Binding a nanobody to a thioesterase-like domain

A proline, its ring stiffening a loop, sits amid the site considered here. It belongs to the target, a fluoroacetyl-CoA-specific thioesterase-like domain-containing protein from the Terrabacteria group.

The target sequence is: MALEPGLVGELEIIVSEKDTAAAIGEQFGLPAVLSTPQIVNLMETAAYTAMAPYLKEGQSSVGASINIKHLAATPIGMKVRFRAEVTAVEGRRLTFKVEAWDEVEKVAEGEHGRFIIDIKRFNDNFQKKIKSA

The binder, a 119-residue nanobody, starts as: QVQLQESGGGLVQPGGSLRLSCAASGFTFSSYWMYWVRQAPEKGLEWVSTIRDDGSSTYYKDSVKGRFTVSRDNAKNTLYLQMNSLKPEDAAQYYCATYDTSLPFIEYRGQGTQVTVSS

In silico complex, binder last:
């Protein structure tokens, strides 16, 4: 009934213009392929999807680390599947193996760390930082 | 050596049509997804259209959907862009491009062909 290794979250997208490196800023001349930041975003979404059913009322999680390799370019229109699997649970700390595959090959892989938070406590502590300024 | 050569640009009045071609050599064209990008003097590089390796699926930037048609002839190693109902905002240098499937993030792009739209 608790979070444990082996839990999996998955999602799939069709790459659109907004998902590309070009969407970061047209002035930079970046290519119109799936961007590394969007891969990170969707890997984190997959990780949250894996753990969300096991969170208690008033809990959420925050990303604490991300270490991936972006291995291949994916064009607009191609499907990409993201997978996050819990590999370790240490109190409120979760470690995920994260992968992404397009229709041709593996396009990214790595590890992601998340930390379970109590939403109210997190917000209260953040307010202390703002007020101490 | 991968080579892409665009042609078919020119001067056209608003509402007119042009058909761009891209001759490809130095790779197995039928195994590569291809795309068109364009660059106007006041803008960066802008994605226009993508076509799947076998031609079964096509994708368009919203502003050109319904006016532009991307196609390919894998027997002739040629990519096409049919541009209808051209607008002044379509004026740009047009490039065909692809990515190397063996080397991550290596883009191949031609020299481009100029499309000018004036009244």
């Amino acid at each position: 009934m608790a979070l444990e290794p082996g839990l999996v979250g998955e999602l799939e997208i069709i790459v659109s213009e907004k998902d590309t490196a070009a969407a970061i800023g047209e002035q930079f001349g970046l290519p119109a392929v799936l961007s590394t930041p969007q891969i990170v975003n969707l890997m984190e979404t997959a990780a949250y999807t894996a753990m969300a059913p096991y969170l208690k009322e008033g809990q959420s999680s925050v990303g604490a680390s991300i270490n991936i390799k972006h291995l291949a370019a994916t064009p607009i229109g191609m499907k990409v599947r993201f997978r996050a699997e819990v590999t370790a649970v240490e109190g409120r700390r979760l470690t995920f193996k994260v992968e992404a595959w397009d229709e041709v090959e593996k396009v990214a892989e790595g590890e992601h760390g998340r930390f379970i938070i109590d939403i109210k406590r997190f917000n209260d502590n953040f307010q202390k930082k703002i007020k101490s300024a | 050596q991968v080579q892409l050569q665009e042609s078919g640009g020119g001067l056209v009045q608003p509402g007119g049509s042009l058909r761009l071609s891209c001759a490809a050599s130095g790779f197995t064209f039928s195994s590569y997804w291809m795309y068109w990008v364009r660059q106007a003097p006041e803008k960066g590089l802008e994605w226009v259209s993508t076509i799947r390796d076998d031609g079964s699926s096509t994708y368009y930037k919203d502003s050109v959907k319904g006016r532009f048609t991307v196609s390919r002839d894998n027997a002739k190693n040629t990519l096409y862009l049919q541009m209808n109902s051209l607008k002044p905002e379509d004026a740009a240098q047009y490039y065909c491009a692809t990515y190397d499937t063996s080397l991550p993030f290596i883009e191949y792009r031609g020299q481009g062909t100029q499309v000018t739209v004036s009244s």

Every structure, and every gain, loss or tie in binding, is a computational estimate, not a measurement. Numbering runs sequentially along each chain, with no antibody scheme. Each step changes the working design, the best binder so far, and is compared with it.

Is the W33E/T101R/P104I version expected to be a better binder than the start? No, a poorer one, with no reliable pose. The binder's Trp33, in CDR1, originally covers the target's Pro75, Gly77 and Met78, while in CDR3 Pro104 rests on target Leu71 and Ala72, and Thr101 grazes Glu105. No single change can be blamed.

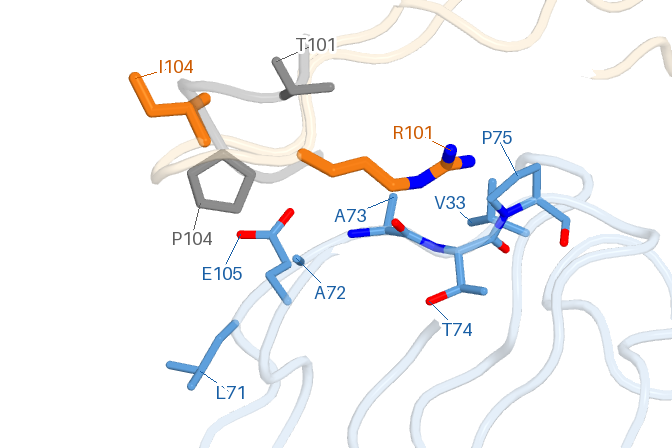
P104I and T101R overlaid on the earlier pose near Leu71, Ala72 and Glu105, with old side chains gray, new ones orange and target residues blue. Here and below, any dashes link polar atoms that lie close in one sampled model; the description keeps to bonds found in a majority of the models.

Does Y99K make the modelled binder stickier? No, far less sticky. The binder's Tyr99, in CDR3, lies against the target's Val33 and Ala73. The variant cannot be placed confidently, perhaps because a charge suits this nonpolar patch poorly.

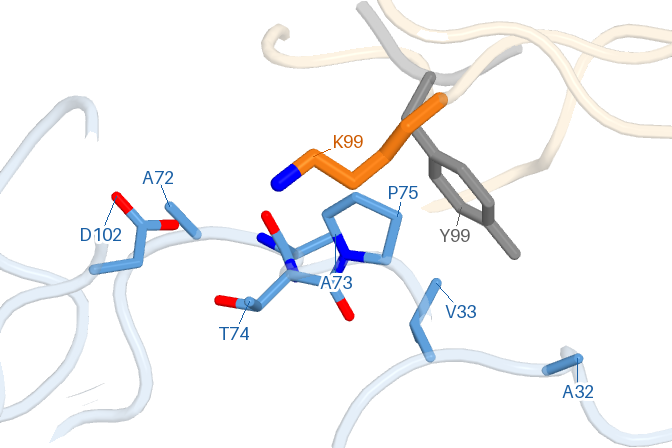
Y99K overlaid on the earlier pose, near target Val33 and Ala73.

How does W33D/Y99R/S102N stack up on predicted binding? Far behind the working design, with its placement uncertain. Binder Ser102 has no steady contact to lose, so the likelier cost is trading two packed aromatic rings for charges.

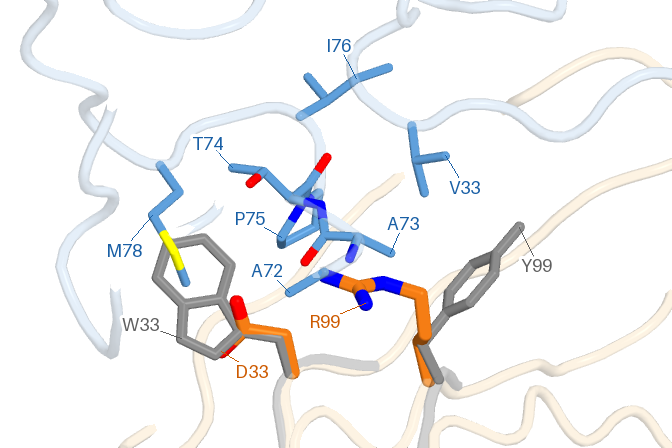
Y99R and W33D overlaid on the earlier pose, near target Val33 and Pro75.

What is the computed consequence of Y99V? Enhanced binding, and the change is kept. Valine holds on to the target's Val33 but gives up Ala73. Meanwhile, binder Thr101 gains a backbone-to-backbone hydrogen bond with that alanine, and binder Glu107 settles against target Pro31. A smaller nonpolar side chain may let CDR3 sit closer.

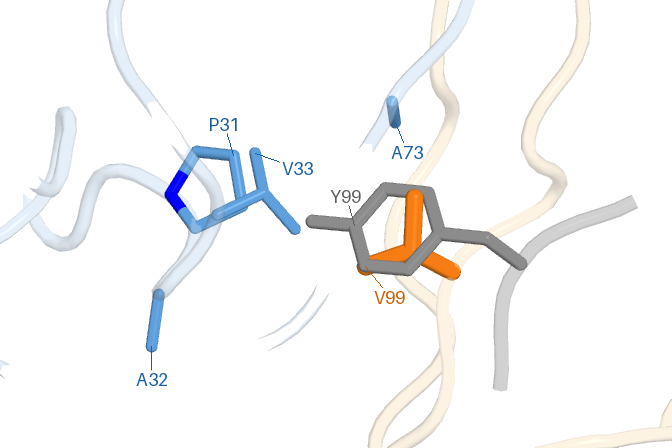
Y99V beside target Pro31, Val33 and Ala73.

Does L103F tend to improve or spoil predicted binding? It spoils it badly. The binder's Leu103, in CDR3, only brushes the target's His70 and Leu71, and phenylalanine leaves no dependable pose. Such light contacts do not explain so large a loss.

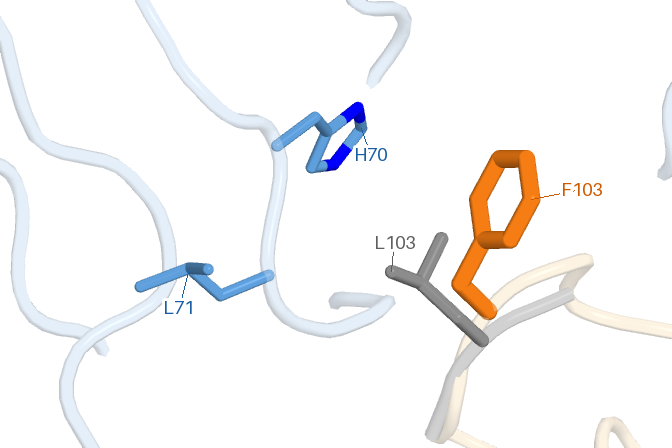
L103F beside target His70 and Leu71.

Is the D100N/T101R version predicted to be a better binder? Yes, and it becomes the working design. Arg101 keeps threonine's backbone bond to the target's Ala73 and adds another hydrogen bond to that backbone. It also leans on target Val104 and forms salt bridges with Asp102 and Glu105, where threonine offered a hydrogen bond to Glu105. Binder position 100 skims Ala73 either way, so the long, positive arginine probably contributes more.

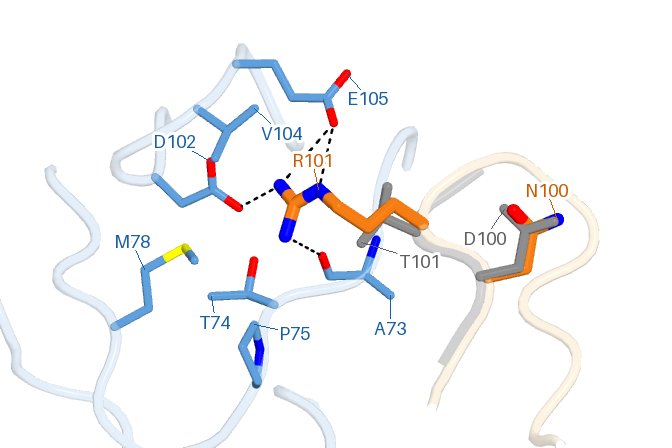
T101R and D100N beside target Ala73, Asp102, Val104 and Glu105.

Is R101K expected to make the binder stickier? No, much less sticky. Lysine keeps the charge but loses the salt bridges and hydrogen bonds, merely grazing the target's Ala72 and Glu105. The site seems to need arginine's flat guanidinium group, which donates hydrogen bonds in several directions.

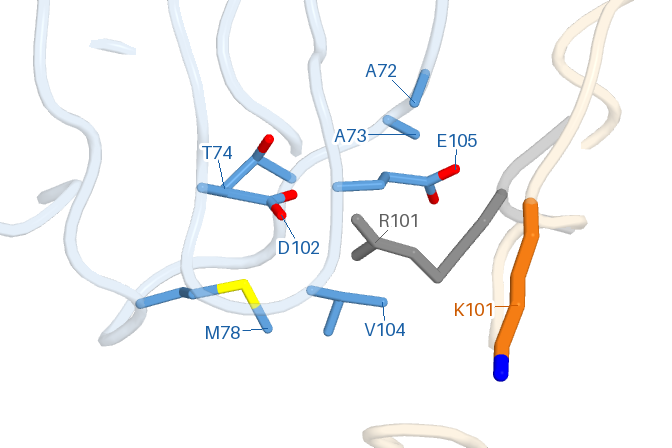
R101K beside target Ala72, Asp102 and Glu105.

Where does R101K/L103Y stand on computed binding? Far behind the working design. Lysine again makes none of arginine's bonds, and binder Tyr103, like leucine, hardly reaches the target's His70 and Leu71, offering no apparent compensation.

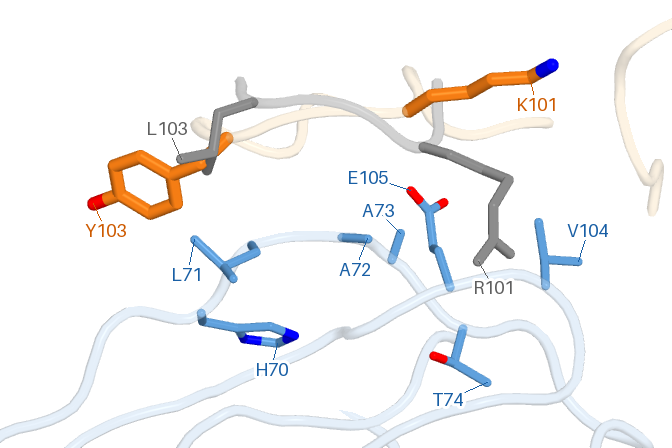
R101K and L103Y beside target His70, Leu71 and Ala73.

What does Y59I/F105L do to predicted binding? It reduces it sharply, leaving the pose in doubt. The binder's Tyr59, in CDR2, hydrogen-bonds to the backbone of target Gly77, while Phe105, in CDR3, lies along the target from His70 to Ala73. Both replacements lack a ring, and isoleucine also lacks the hydroxyl, but their effects cannot be separated.

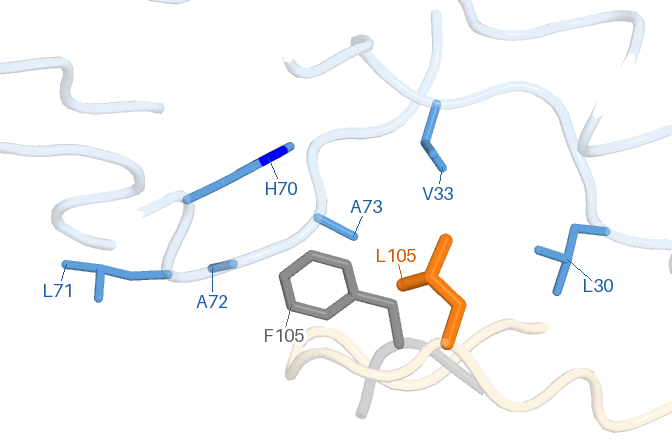
F105L beside target His70, Leu71, Ala72 and Ala73.

Does W33F/F105N improve or spoil modelled binding? It seems to do neither, and the working design stays. Phe33 keeps tryptophan's target partners, whereas Asn105 retains only a glancing touch on target Ala73. Other contacts shift: binder Arg52 gains a hydrogen bond to the backbone of target Gly77, while Arg101 loses its backbone-to-backbone bond. Gains and losses may cancel.

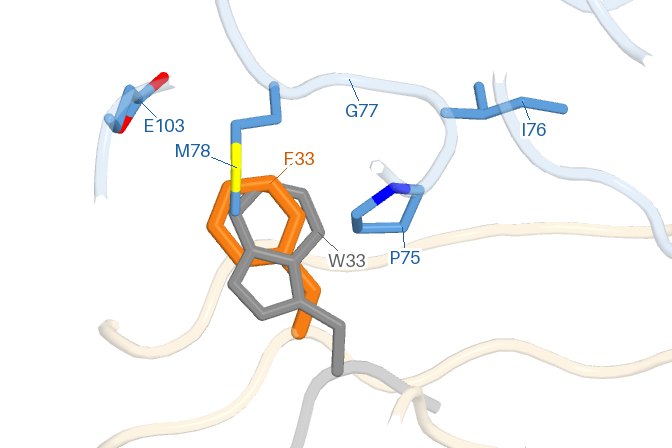
W33F beside target Pro75, Gly77 and Met78.

Is N100G/R101W/E107D expected to give a better binder? No, a far poorer one. Gly100 gives up a marginal contact, and Asp107 still meets the target's Pro31. Trp101 lies against target Val104 but makes none of arginine's polar bonds, which is probably the main cost.

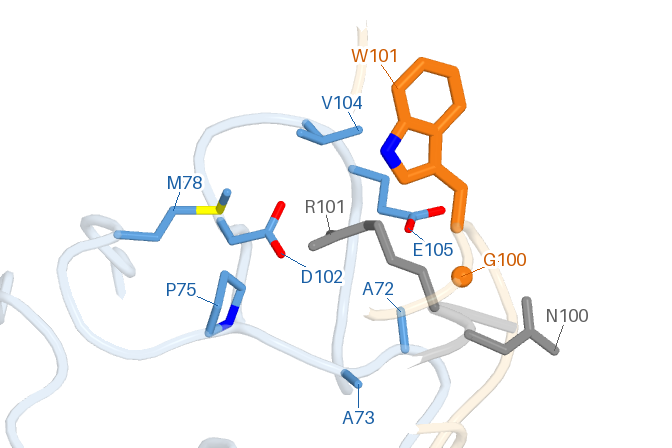
R101W and N100G beside target Ala73, Asp102 and Val104.

Does Y35R/R52E/E107D make the binder stickier in the prediction? No, far less sticky, and no clear pose emerges. The binder's Tyr35, in CDR1, rests on target Ala32, and Arg52, in CDR2, forms a salt bridge with target Glu103. A charge beside the alanine and an acid facing the glutamate could both hurt.

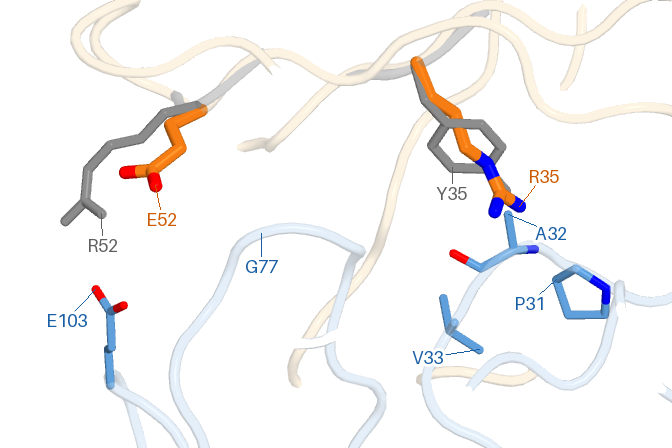
Y35R and R52E overlaid on the earlier pose, near target Ala32 and Glu103.

How does T50I/Y59F/R101S compare on predicted binding? It falls far behind, without a trustworthy pose. Binder Thr50, in CDR2, only skims target Ile76. More plausible costs are the lost Tyr59 hydroxyl and a serine too short, and uncharged, to replace arginine.

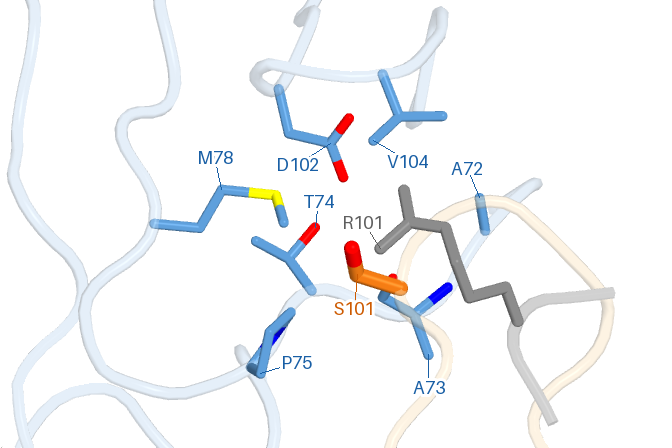
R101S overlaid on the earlier pose, near target Ala73 and Asp102.

What is the expected effect of R52Y? Greatly reduced binding. Neutral tyrosine cannot keep the salt bridge to the target's Glu103, and the pose is too uncertain to show anything replacing it.

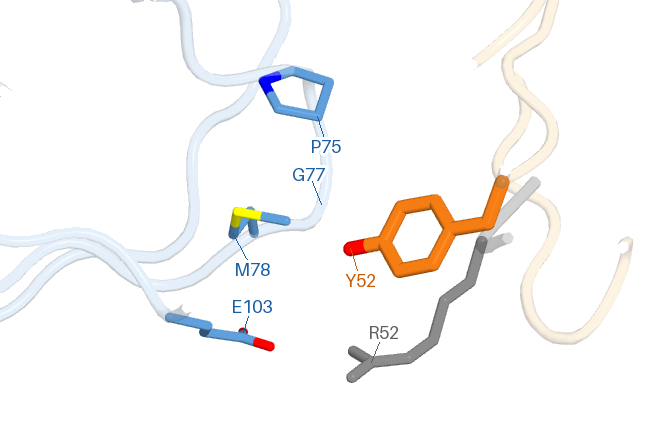
R52Y beside target Pro75, Met78 and Glu103.

Does R52Y/N100D/L103F tend to improve or spoil computed binding? It improves it, and all three changes are kept. In place of the salt bridge, Tyr52 lies against the target's Pro75 and Met78 and hydrogen-bonds to the backbones of Ile76 and Met78. Binder Trp33 lets go of target Gly77 and Met78, binder Tyr59 loses its hydrogen bond, and framework Leu45 gains a backbone bond with target Glu26. Binder positions 100 and 103 remain marginal contacts. R52Y and L103F each do badly alone, so the changes appear to depend on one another, though the contacts do not show how.

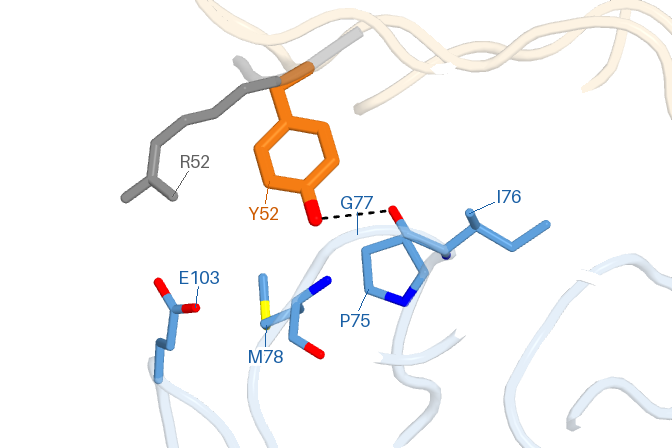
R52Y beside target Pro75, Ile76 and Met78.

Is the binder predicted to be stickier with T50K/Y52L/R101M? No, much less sticky, and it cannot be positioned reliably. Leucine lacks the ring and hydroxyl of Tyr52, methionine cannot form the salt bridges of Arg101, and lysine brings a charge near the target's Ile76. Any of these could contribute.

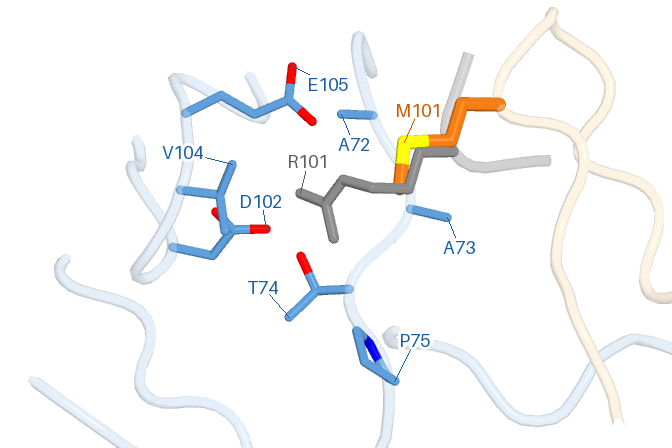
R101M beside target Asp102, Val104 and Glu105.

How does R101D stack up on modelled binding? Far behind. Aspartate still touches the target's Ala73, but loses arginine's bonds and puts a negative charge near target Glu105, which probably repels it.

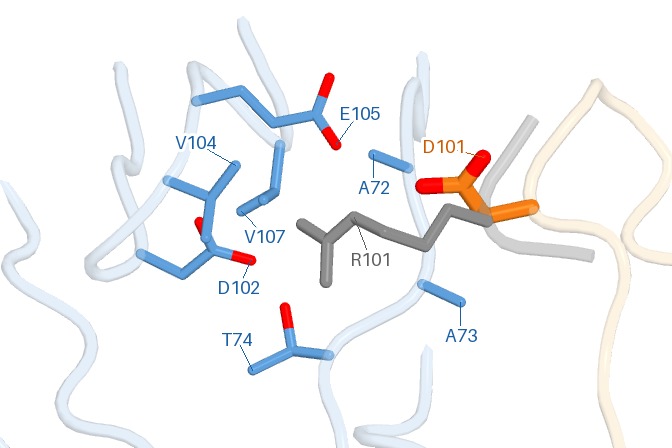
R101D beside target Ala73, Asp102 and Glu105.

What follows for predicted binding from Y35T/Y52D? A large reduction, with no convincing pose. The binder loses one ring from the target's Ala32 and another from Pro75 and Met78, surfaces that small polar side chains presumably cover poorly.

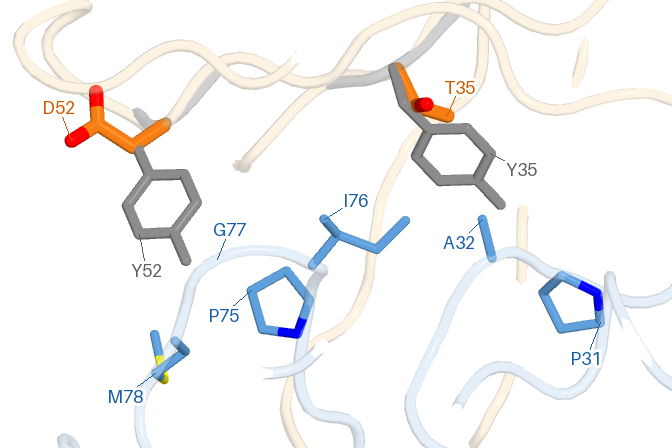
Y52D and Y35T overlaid on the earlier pose, near target Ala32, Pro75 and Met78.

The best design of the series carries R52Y/Y99V/T101R/L103F, with position 100 back at aspartate. It is predicted to bind far better than the start, with moderate confidence in the modelled interface.

Its sequence is: QVQLQESGGGLVQPGGSLRLSCAASGFTFSSYWMYWVRQAPEKGLEWVSTIYDDGSSTYYKDSVKGRFTVSRDNAKNTLYLQMNSLKPEDAAQYYCATVDRSFPFIEYRGQGTQVTVSS

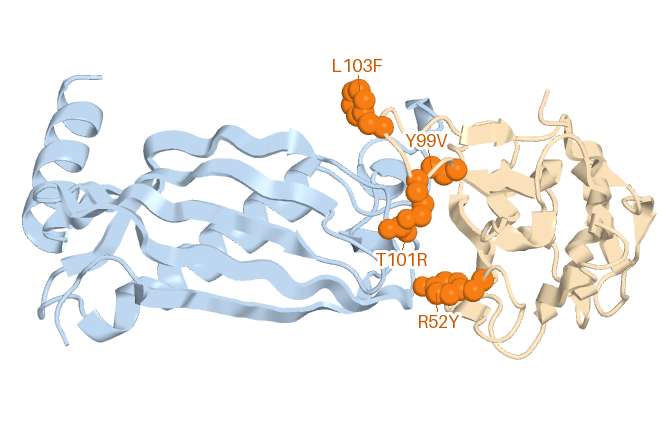
The whole final complex, target pale blue and binder pale orange, with side chains that differ from the start as orange spheres.

For this target, the predictions most clearly favor arginine at binder position 101, joining the target's Ala73 backbone to its acidic Asp102 and Glu105. At 99 they favor a small nonpolar residue, valine, against target Val33. Aromatic rings at binder positions 33, 52 and 59 cover the target loop around Pro75, although Tyr52 is favored only alongside Asp100 and Phe103. Binder Tyr35 covers target Ala32, and Phe105 lines His70 to Ala73, though asparagine there is tolerated together with Phe33. Framework Trp47 and Lys61 engage target Glu17, but are never varied.

The predictions argue against replacing Arg101, even with lysine, and against positive charge at 99. Charges at 33 or 35 and acids at 52 also look unfavorable, though they appear only with other changes. Combinations deserve their own test, since changes that lower predicted binding separately can raise it as part of a set.